The target is a LytR/AlgR family response regulator transcription factor from unclassified Flavihumibacter; the sequence may be one domain of it: MQLHELYIRNNNRRYRVALEDILLVESSNNYCRIHTTAKKSHLVRRPLEDLADKLPAEAFIRIHKSYIIGRSHIQFFEGYNVQVNDKRLPIGRAYYNELMKSMVVF
The starting antibody Fv, numbered sequentially along each chain as shown: VH: QVQLQQSGPELVKPGASVKISCKASGYSITDYQISWVKQRPGEGPEWIGRIYPGFGYTSSTGKFKDKATLTADKSSNTAYIHLSSLTSEDSAVYFCARLGFYTGKDYWGQGTTLTVSS VL: DIQMTQSPASLSASVGEAVTITCRLSENVESLRAWYQQKQGKSPQLLVYRTSKLAEGVPSRFSGSGSGTQFSLKINSLQPEDFGTYYCQHYSNTVVTFGGGTKLEIK

The two are predicted to dock like this:
């Protein structure tokens, strides 16, 4: 079985990041910050839309203009927010209805 | 520049299998998903499924689950669709495509015509 | 499973006219919506993505709009090279669906 991973270049190093360890991707201007389960983050000089096209939709979902989250790390939804690990993230208005319909509830 | 080049036309008999190739150039197939699309004459495109060669994920619609198998060879930068138990209903043009749902950067192969005839 | 109905199925118009093609969804889903142009014997070409954004190189006479269960493609000041078949696309919950098409013929 092939490992699900990506590599992030920083200086002269290529950091291995397992897809299952990615909690969320956060957009900030011209960069994205990939947050991992190891309380470590990686800065990537790419727009969020590029990462949204690269990451498997089966494992990741865009919830906001600024956030993509790992589906396996969702803890709960409350109002217009989702809890991912120790972070409470807003669900964008444009994303709310599809997100609610994509879940199997009960 | 990104290009997807598909294998040539196929004429096959009912019950046979076929494998259509999609060779990428200008990028590594490990970087993006590749979708496969079926289009019968006079009909709209029909999405079969996709593969993420770099991540090892594949998915297809229920209609194609037992008909089509999607694979990729990273060393040759080539994606494949394997179609089995062919019938006349499988006669169509098959496209591979790198779809850019969020970026708007689409790249399509030229299409492969499959004719299933007795 | 979301049904899509594209209308009209065919359309005839003169150069310089404006035309509108519409796609309806069976459910109100906020999703990724696109429009494609296909010339006979060629692969589909993306015109509009994310409802209203023009793909690279697409002339500004093309525009997309819509919300809820309906989205549309408008072509202002139709040109001879605009004839062909147009398809809507909907991407939701990991699944891609295309419309049945609109054949645009120039008088």
């Amino acid at each position: 079985m092939q490992l699900h991973e990506l590599y992030i270049r920083n200086n002269n190093r290529r950091y291995r990041v397992a897809l299952e360890d990615i909690l969320l991707v956060e957009s900030s201007n011209n960069y994205c910050r990939i947050h991992t389960t190891a309380k470590k983050s990686h800065l990537v000089r790419r727009p969020l839309e590029d990462l949204a096209d690269k990451l498997p939709a089966e494992a990741f979902i865009r919830i906001h203009k600024s956030y993509i989250i790992g589906r396996s790390h969702i803890q709960f939804f409350e109002g217009y927010n989702v809890q991912v690990n120790d972070k409470r993230l807003p669900i964008g208005r444009a994303y709310y209805n599809e997100l609610m319909k994509s879940m199997v509830v009960f | 520049q990104v290009q997807l080049q598909q294998s040539g036309p196929e004429l096959v008999k009912p019950g046979a299998s076929v494998k259509i190739s999609c060779k990428a150039s200008g990028y590594s197939i490990t970087d993006y998903q590749i979708s496969w699309v079926k289009q019968r004459p006079g009909e709209g495109p029909e999405w079969i499924g996709r593969i993420y060669p770099g991540f090892g994920y594949t998915s297809s619609t229920g209609k194609f689950k037992d008909k089509a198998t999607l694979t990729a060879d990273k060393s040759s930068n080539t994606a494949y669709i394997h179609l089995s138990s062919l019938t006349s209903e499988d006669s169509a043009v098959y496209f591979c495509a790198r779809l850019g749902f969020y970026t708007g950067k689409d790249y399509w192969g030229q299409g492969t015509t499959l004719t299933v005839s007795s | 499973d979301i049904q899509m109905t594209q209308s009209p199925a065919s359309l005839s118009a003169s150069v310089g006219e404006a035309v509108t093609i519409t796609c309806r969804l069976s459910e109100n889903v906020e999703s990724l919506r696109a429009w494609y142009q296909q010339k006979q014997g060629k692969s589909p070409q993306l015109l509009v993505y994310r409802t209203s954004k023009l793909a690279e190189g697409v002339p500004s006479r093309f525009s997309g709009s819509g919300s809820g269960t309906q989205f549309s493609l408008k072509i202002n000041s139709l040109q001879p090279e605009d004839f062909g078949t147009y398809y809507c696309q909907h991407y939701s919950n990991t699944v891609v669906t295309f419309g049945g098409g609109t054949k645009l013929e120039i008088k």
Structures and outcomes alike are computed, not measured: each change in binding reflects the score a structure prediction model gives that variant's interface.

Trial 1 is the heavy-chain substitution G100D, compared with the starting design as the first incumbent. It scores far below the incumbent, which stays in place. Heavy-chain G100 sits in CDR-H3, where it makes only marginal contact with the target's D53. With aspartate there, the model no longer settles on a confident placement, so the new contacts can't be read. A plausible reason is charge: the substitution puts a second acidic side chain near an acidic target residue, and adds bulk where there was none.

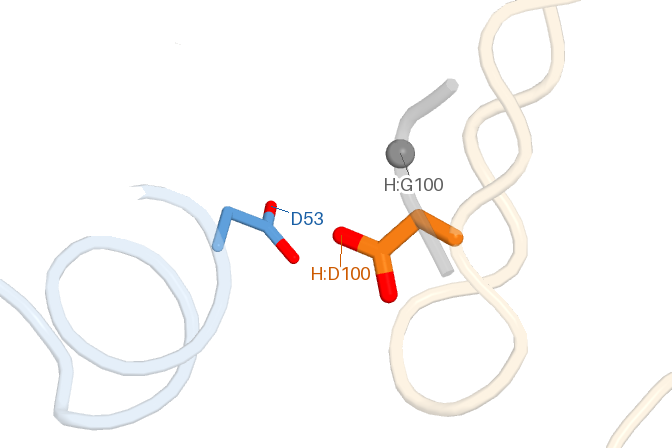
Heavy-chain G100D, with the old side chain in gray, the new one in orange and the target's D53 in blue. Only one of the repeated predictions is pictured each time, with dashes for its possible hydrogen bonds; some don't hold up in repeat predictions, and the text doesn't count them.

Trial 2 is the light-chain substitution Y91F. It is predicted to bind better than the incumbent, so F91 is carried forward. This CDR-L3 residue lies at the edge of the interface: the tyrosine only grazes the target's A57, and the phenylalanine lightly touches A57 and E98. The tyrosine's hydroxyl had no hydrogen bond to the target to lose, and a less polar ring may suit the neighborhood of an alanine. Other changes appear in CDR-H2, where heavy-chain Y52 gains contact with target L55, Y57 with A59 and S59 with E58, while light-chain V29 loses its contact with E98. The direct contacts alone don't account for the gain.

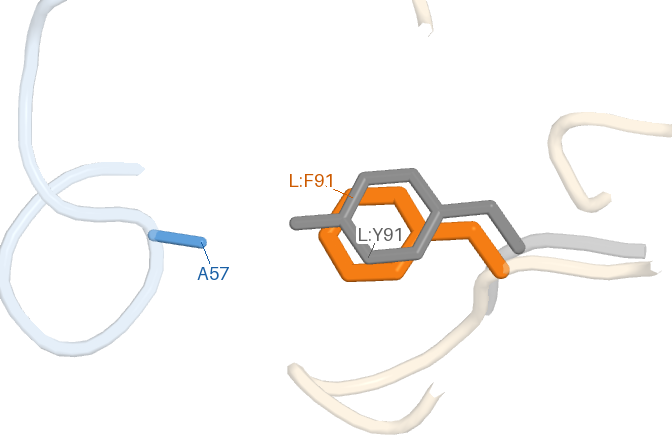
Light-chain Y91F beside the target's A57.

Trial 3 is the heavy-chain substitution Y32R. The predicted effect is positive, and R32 joins the incumbent. In CDR-H1, Y32 hydrogen-bonds to the target's D50 and rests against K54. The arginine forms a salt bridge with D50 and touches both D53 and K54, though it also brings its positive charge close to those of target R46 and K54. The likely benefit is a basic side chain facing acidic D50 and D53, which appears to outweigh the repulsion. Nearby, heavy-chain D31 gains a salt bridge with K54, and T103 gains contact with D53.

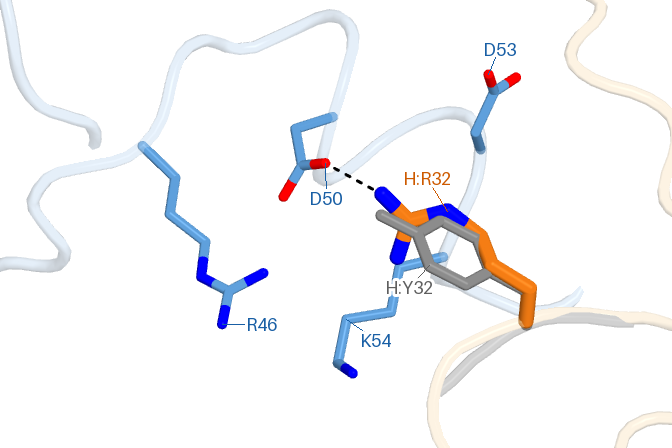
Heavy-chain Y32R with the target's R46, D50, D53 and K54.

Trial 4 combines heavy-chain D106N + light-chain L32P. The pair is superior to the incumbent by the score, and both substitutions are kept. Neither position, one in CDR-H3 and the other in CDR-L1, has a steady contact with the target before or after. What changes is elsewhere: light-chain N93 gains a hydrogen bond to the target's R71 but loses contact with S102, and light-chain V29 loses contact with K101. Any benefit from the substitutions must be indirect, and the contacts don't show how it arises. Since the two were made together, neither can be given the credit.

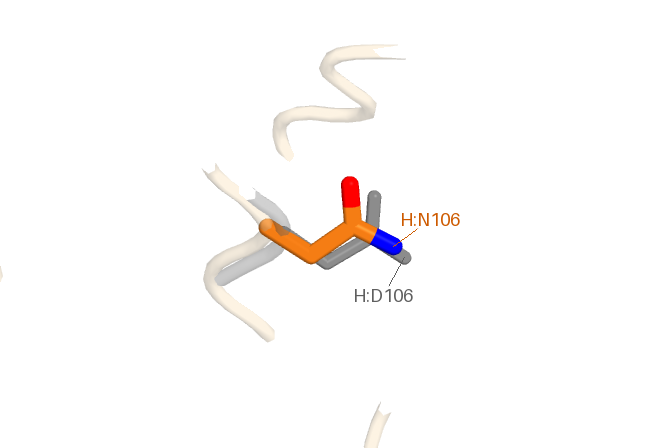
Heavy-chain D106N, with no target residue close enough to be drawn.

Trial 5 is the heavy-chain substitution T103H. It is predicted to bind far worse, and the incumbent is unchanged. In CDR-H3, T103 touches the target's E49 and D53 and bonds to D53 twice over, once through its backbone and once through its side chain. The histidine keeps the backbone hydrogen bond and the contact with E49, but its side chain loses the hydrogen bond to D53 and lies against D50 instead. The loss of that bond, together with the larger ring in a spot filled by a small side chain, probably explains the drop.

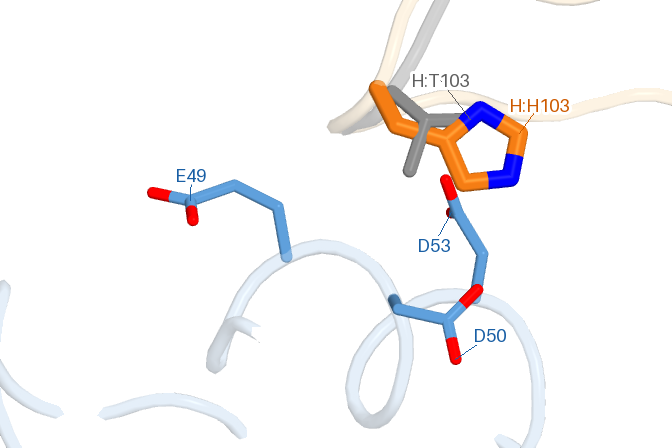
Heavy-chain T103H with the target's E49, D50 and D53.

Trial 6 is the light-chain substitution V95L. It scores about level with the incumbent, and V95 stays. This CDR-L3 residue has no steady contact with the target, either as valine or as leucine. Exchanging one aliphatic side chain for a slightly larger one, away from the target, would be expected to matter little.

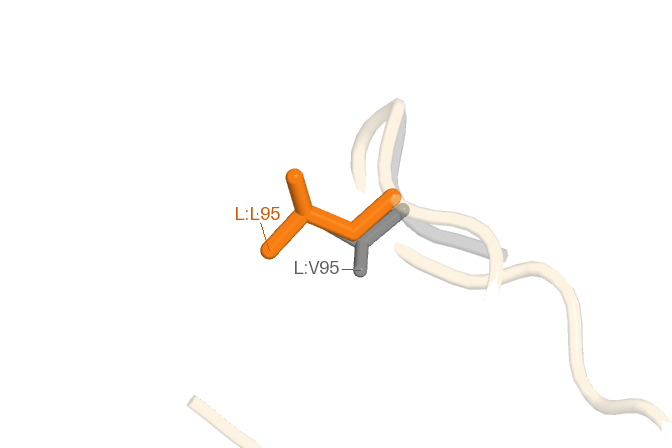
Light-chain V95L, with no target residue close enough to be drawn.

Trial 7 combines heavy-chain T58I + light-chain T94I. The predicted effect is close to nil, and neither substitution is kept. Heavy-chain T58, in CDR-H2, has no steady target contact, and its isoleucine only grazes the target's E58. Light-chain T94, in CDR-L3, lies against the target's A57 and E58, and isoleucine keeps both contacts. At position 94, then, the contact seems to need no hydroxyl, though an aliphatic side chain brings no clear advantage either.

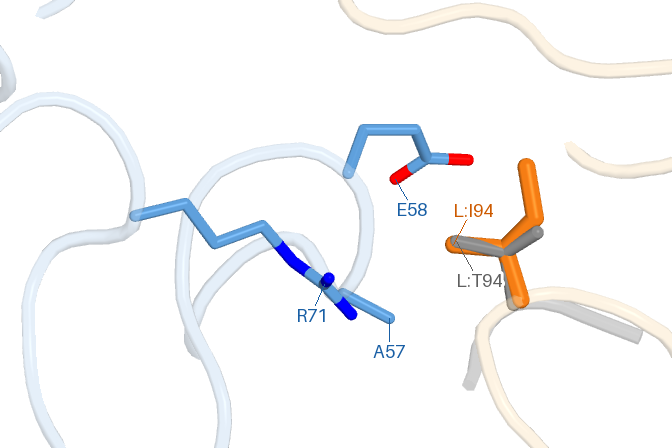
Light-chain T94I with the target's A57, E58 and R71.

Trial 8 is heavy-chain T58I on its own. It ranks about even with the incumbent, which keeps its threonine. Neither side chain has a steady contact with the target here, which fits the flat result. Seen beside trial 7, it suggests that this CDR-H2 position tolerates either residue.

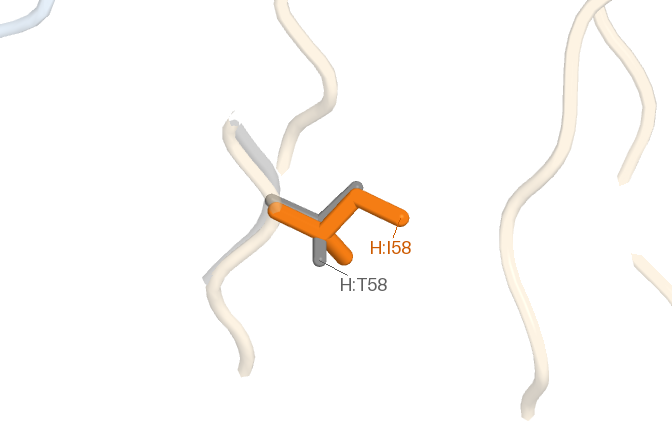
Heavy-chain T58I, with no target residue close enough to be drawn.

Trial 9 combines heavy-chain F55R + light-chain S92L. The pair is far inferior by the score, and the incumbent stands. In CDR-H2, F55 lies among the target's E5, L6, L19 and P56, with a backbone hydrogen bond to H4. The arginine loses all of that, keeping only light touches on M1, Q2, L3 and H4. Light-chain S92, in CDR-L3, goes from a glancing contact with the target's E98 to a fuller one as leucine. Heavy-chain Y52 also loses its hydrogen bond to the backbone of A57. A charged side chain is a poor match for a largely nonpolar site, so F55R is the likelier culprit, but the pairing leaves this unproven.

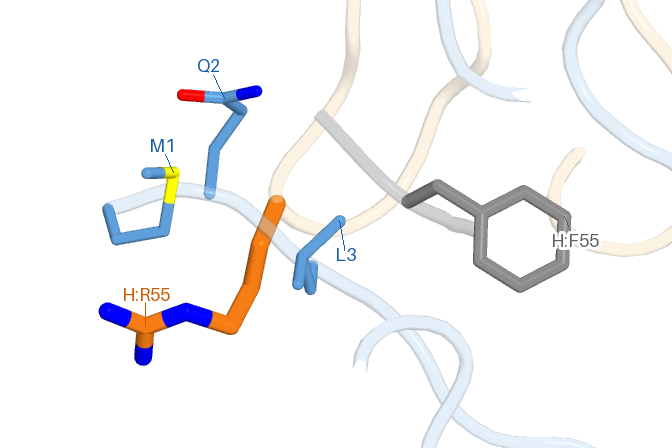
Heavy-chain F55R, with the old binder laid onto the new pose and the target's M1, Q2 and L3 drawn.

Trial 10 combines heavy-chain T103N + light-chain S31K. It falls far below the incumbent, and neither substitution is adopted. The asparagine in CDR-H3 loses both of T103's hydrogen bonds to the target's D53 and its contact with E49, leaving only a slight touch on D53. In CDR-L1, by contrast, K31 gains a salt bridge with the target's E98, which S31 had only grazed. The new charge pair evidently doesn't rescue the design. The lost CDR-H3 contacts are the more likely cause, in keeping with trial 5, though the two substitutions aren't separated here.

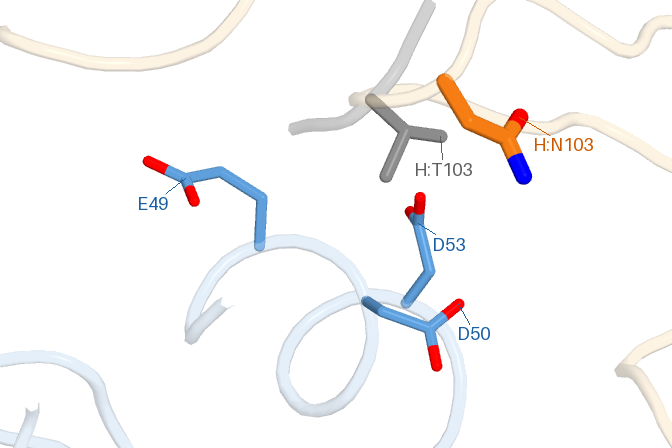
Heavy-chain T103N with the target's E49, D50 and D53.

Trial 11 is the light-chain substitution N28H. Its score is practically the same as the incumbent's, and N28 remains. In CDR-L1, N28 forms a backbone hydrogen bond to the target's N97. The histidine has no steady target contact, and neighboring V29 loses its contact with E98. That these losses cost so little suggests that this edge of the interface contributes only weakly to the predicted binding.

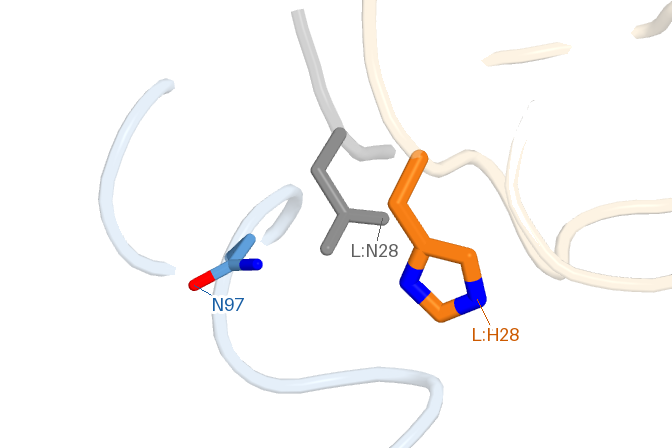
Light-chain N28H with the target's N97.

Trial 12 is the heavy-chain substitution R50F. The predicted effect is strongly negative, so R50 is retained. This CDR-H2 arginine forms a salt bridge with the target's E58. Phenylalanine still touches E58 but can't pair with its charge, which is the simplest explanation for the loss. The disturbance also spreads: heavy-chain R32 loses its salt bridge with D50, and Y52 exchanges its contact with L55 and its hydrogen bond to the A57 backbone for a contact with K54 and a hydrogen bond to that residue's backbone.

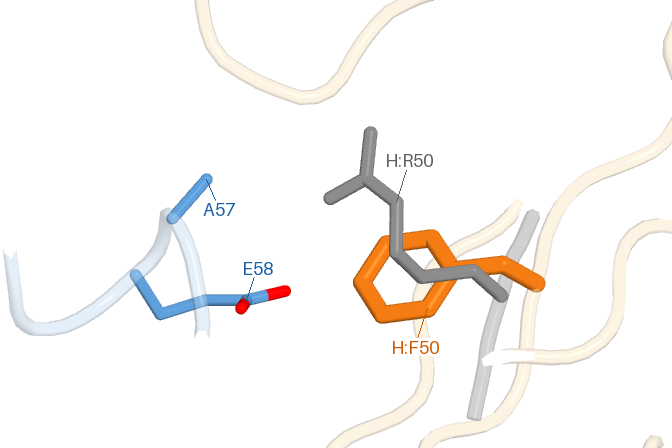
Heavy-chain R50F with the target's A57 and E58.

Trial 13 combines light-chain T94I + V95L. The two together score about the same as the incumbent, which doesn't change. I94 keeps the contacts T94 has with the target's A57 and E58, and position 95 remains without a steady target contact. The result agrees with trials 6 and 7: these neighboring CDR-L3 positions seem to accept aliphatic side chains without gain or harm.

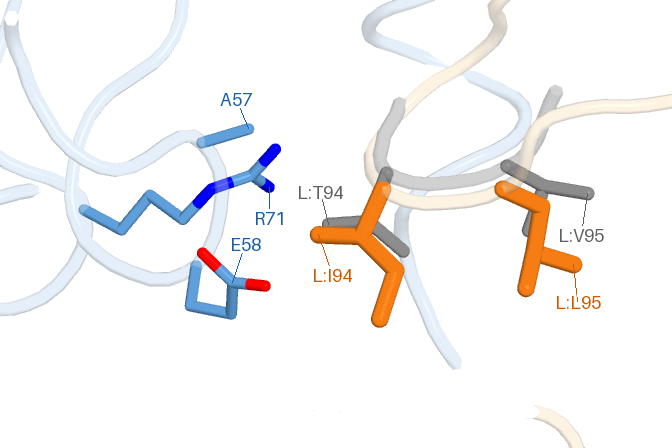
Light-chain T94I and V95L with the target's A57, E58 and R71.

Trial 14 combines heavy-chain F55L + G56T. It is predicted to bind worse, though the fall is smaller than in trial 9, and the incumbent holds. Leucine at 55 keeps the backbone hydrogen bond to the target's H4 and the contacts with L19 and P56, but loses those with E5 and L6. T56 only grazes Q2, L3 and H4, little more than G56 did with Q2. A smaller, nonaromatic side chain may fill the nonpolar site less fully, but G56T could share the blame. Farther away, light-chain N93 loses its hydrogen bond to R71.

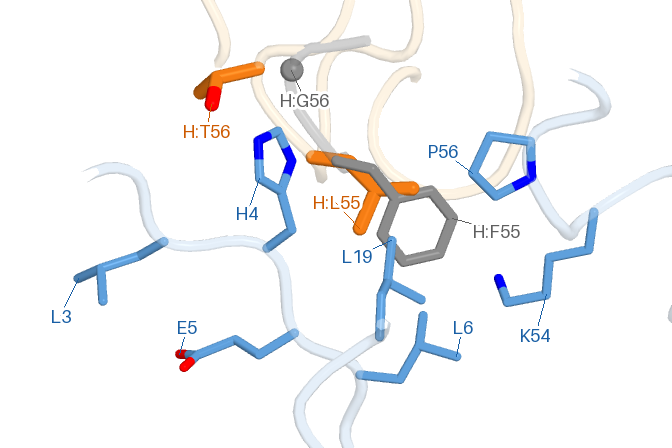
Heavy-chain F55L and G56T with the target's L3, H4, E5, L6, L19, K54 and P56.

Trial 15 is the light-chain substitution N28Q. The score barely moves, and the incumbent keeps N28. Glutamine loses the backbone hydrogen bond to the target's N97 and only brushes that residue. As with N28H, losing this bond has little predicted cost.

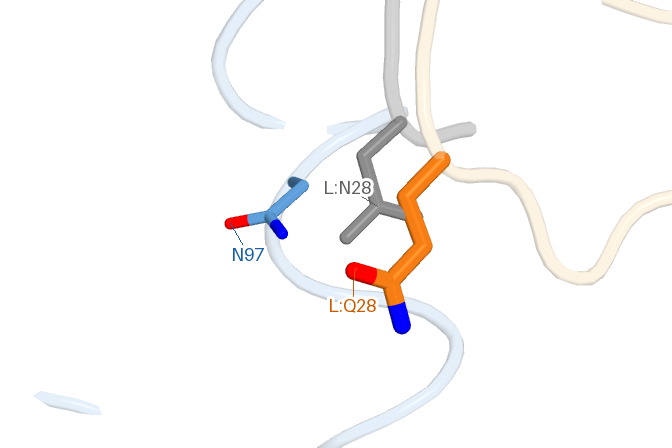
Light-chain N28Q with the target's N97.

The best design overall is therefore the incumbent from trial 4, which carries heavy-chain Y32R and D106N with light-chain L32P and Y91F. It is predicted to bind far better than the starting design, with moderate confidence in its modelled interface: VH: QVQLQQSGPELVKPGASVKISCKASGYSITDRQISWVKQRPGEGPEWIGRIYPGFGYTSSTGKFKDKATLTADKSSNTAYIHLSSLTSEDSAVYFCARLGFYTGKNYWGQGTTLTVSS VL: DIQMTQSPASLSASVGEAVTITCRLSENVESPRAWYQQKQGKSPQLLVYRTSKLAEGVPSRFSGSGSGTQFSLKINSLQPEDFGTYYCQHFSNTVVTFGGGTKLEIK

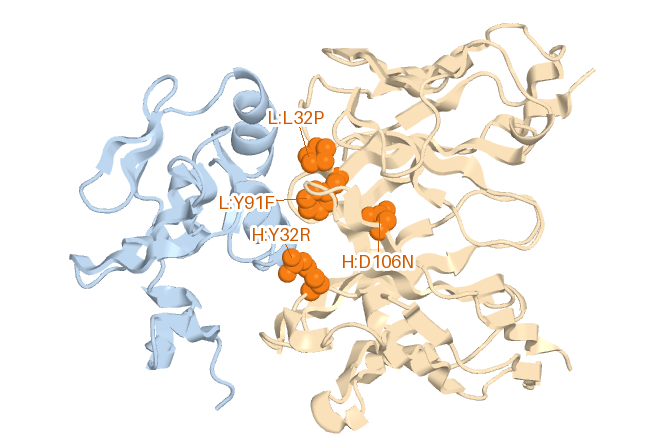
The whole final complex, with the target in pale blue, the binder in pale orange and the side chains that differ from the start as orange spheres.

The predictions favor a binder whose heavy chain meets the target's acidic residues with basic or hydrogen-bonding side chains. Heavy-chain position 50 wants arginine, to pair with E58; an aromatic ring there loses the charge pair. Position 32 does better with arginine than with tyrosine, facing D50 and D53. Position 103 favors the small, hydroxyl-bearing threonine beside D53, since histidine alone scores far worse and asparagine fares no better in a paired trial. Position 100 should stay glycine rather than take on an acidic side chain near D53.

Heavy-chain position 55 appears to want a large aromatic side chain against L6, L19 and P56. Arginine and leucine both accompany losses there, the larger one with arginine, but each was tried alongside another substitution, so this lesson is less certain.

The light chain is more forgiving where it was tested. Phenylalanine is favored over tyrosine at position 91, while positions 28, 94 and 95 tolerate the changes tried, as does heavy-chain position 58. The gain from heavy-chain D106N and light-chain L32P belongs to the pair until each is tested alone. Other modelled contacts, such as the salt bridge between light-chain R50 and the target's E49, look favorable but were never varied, so their importance remains open.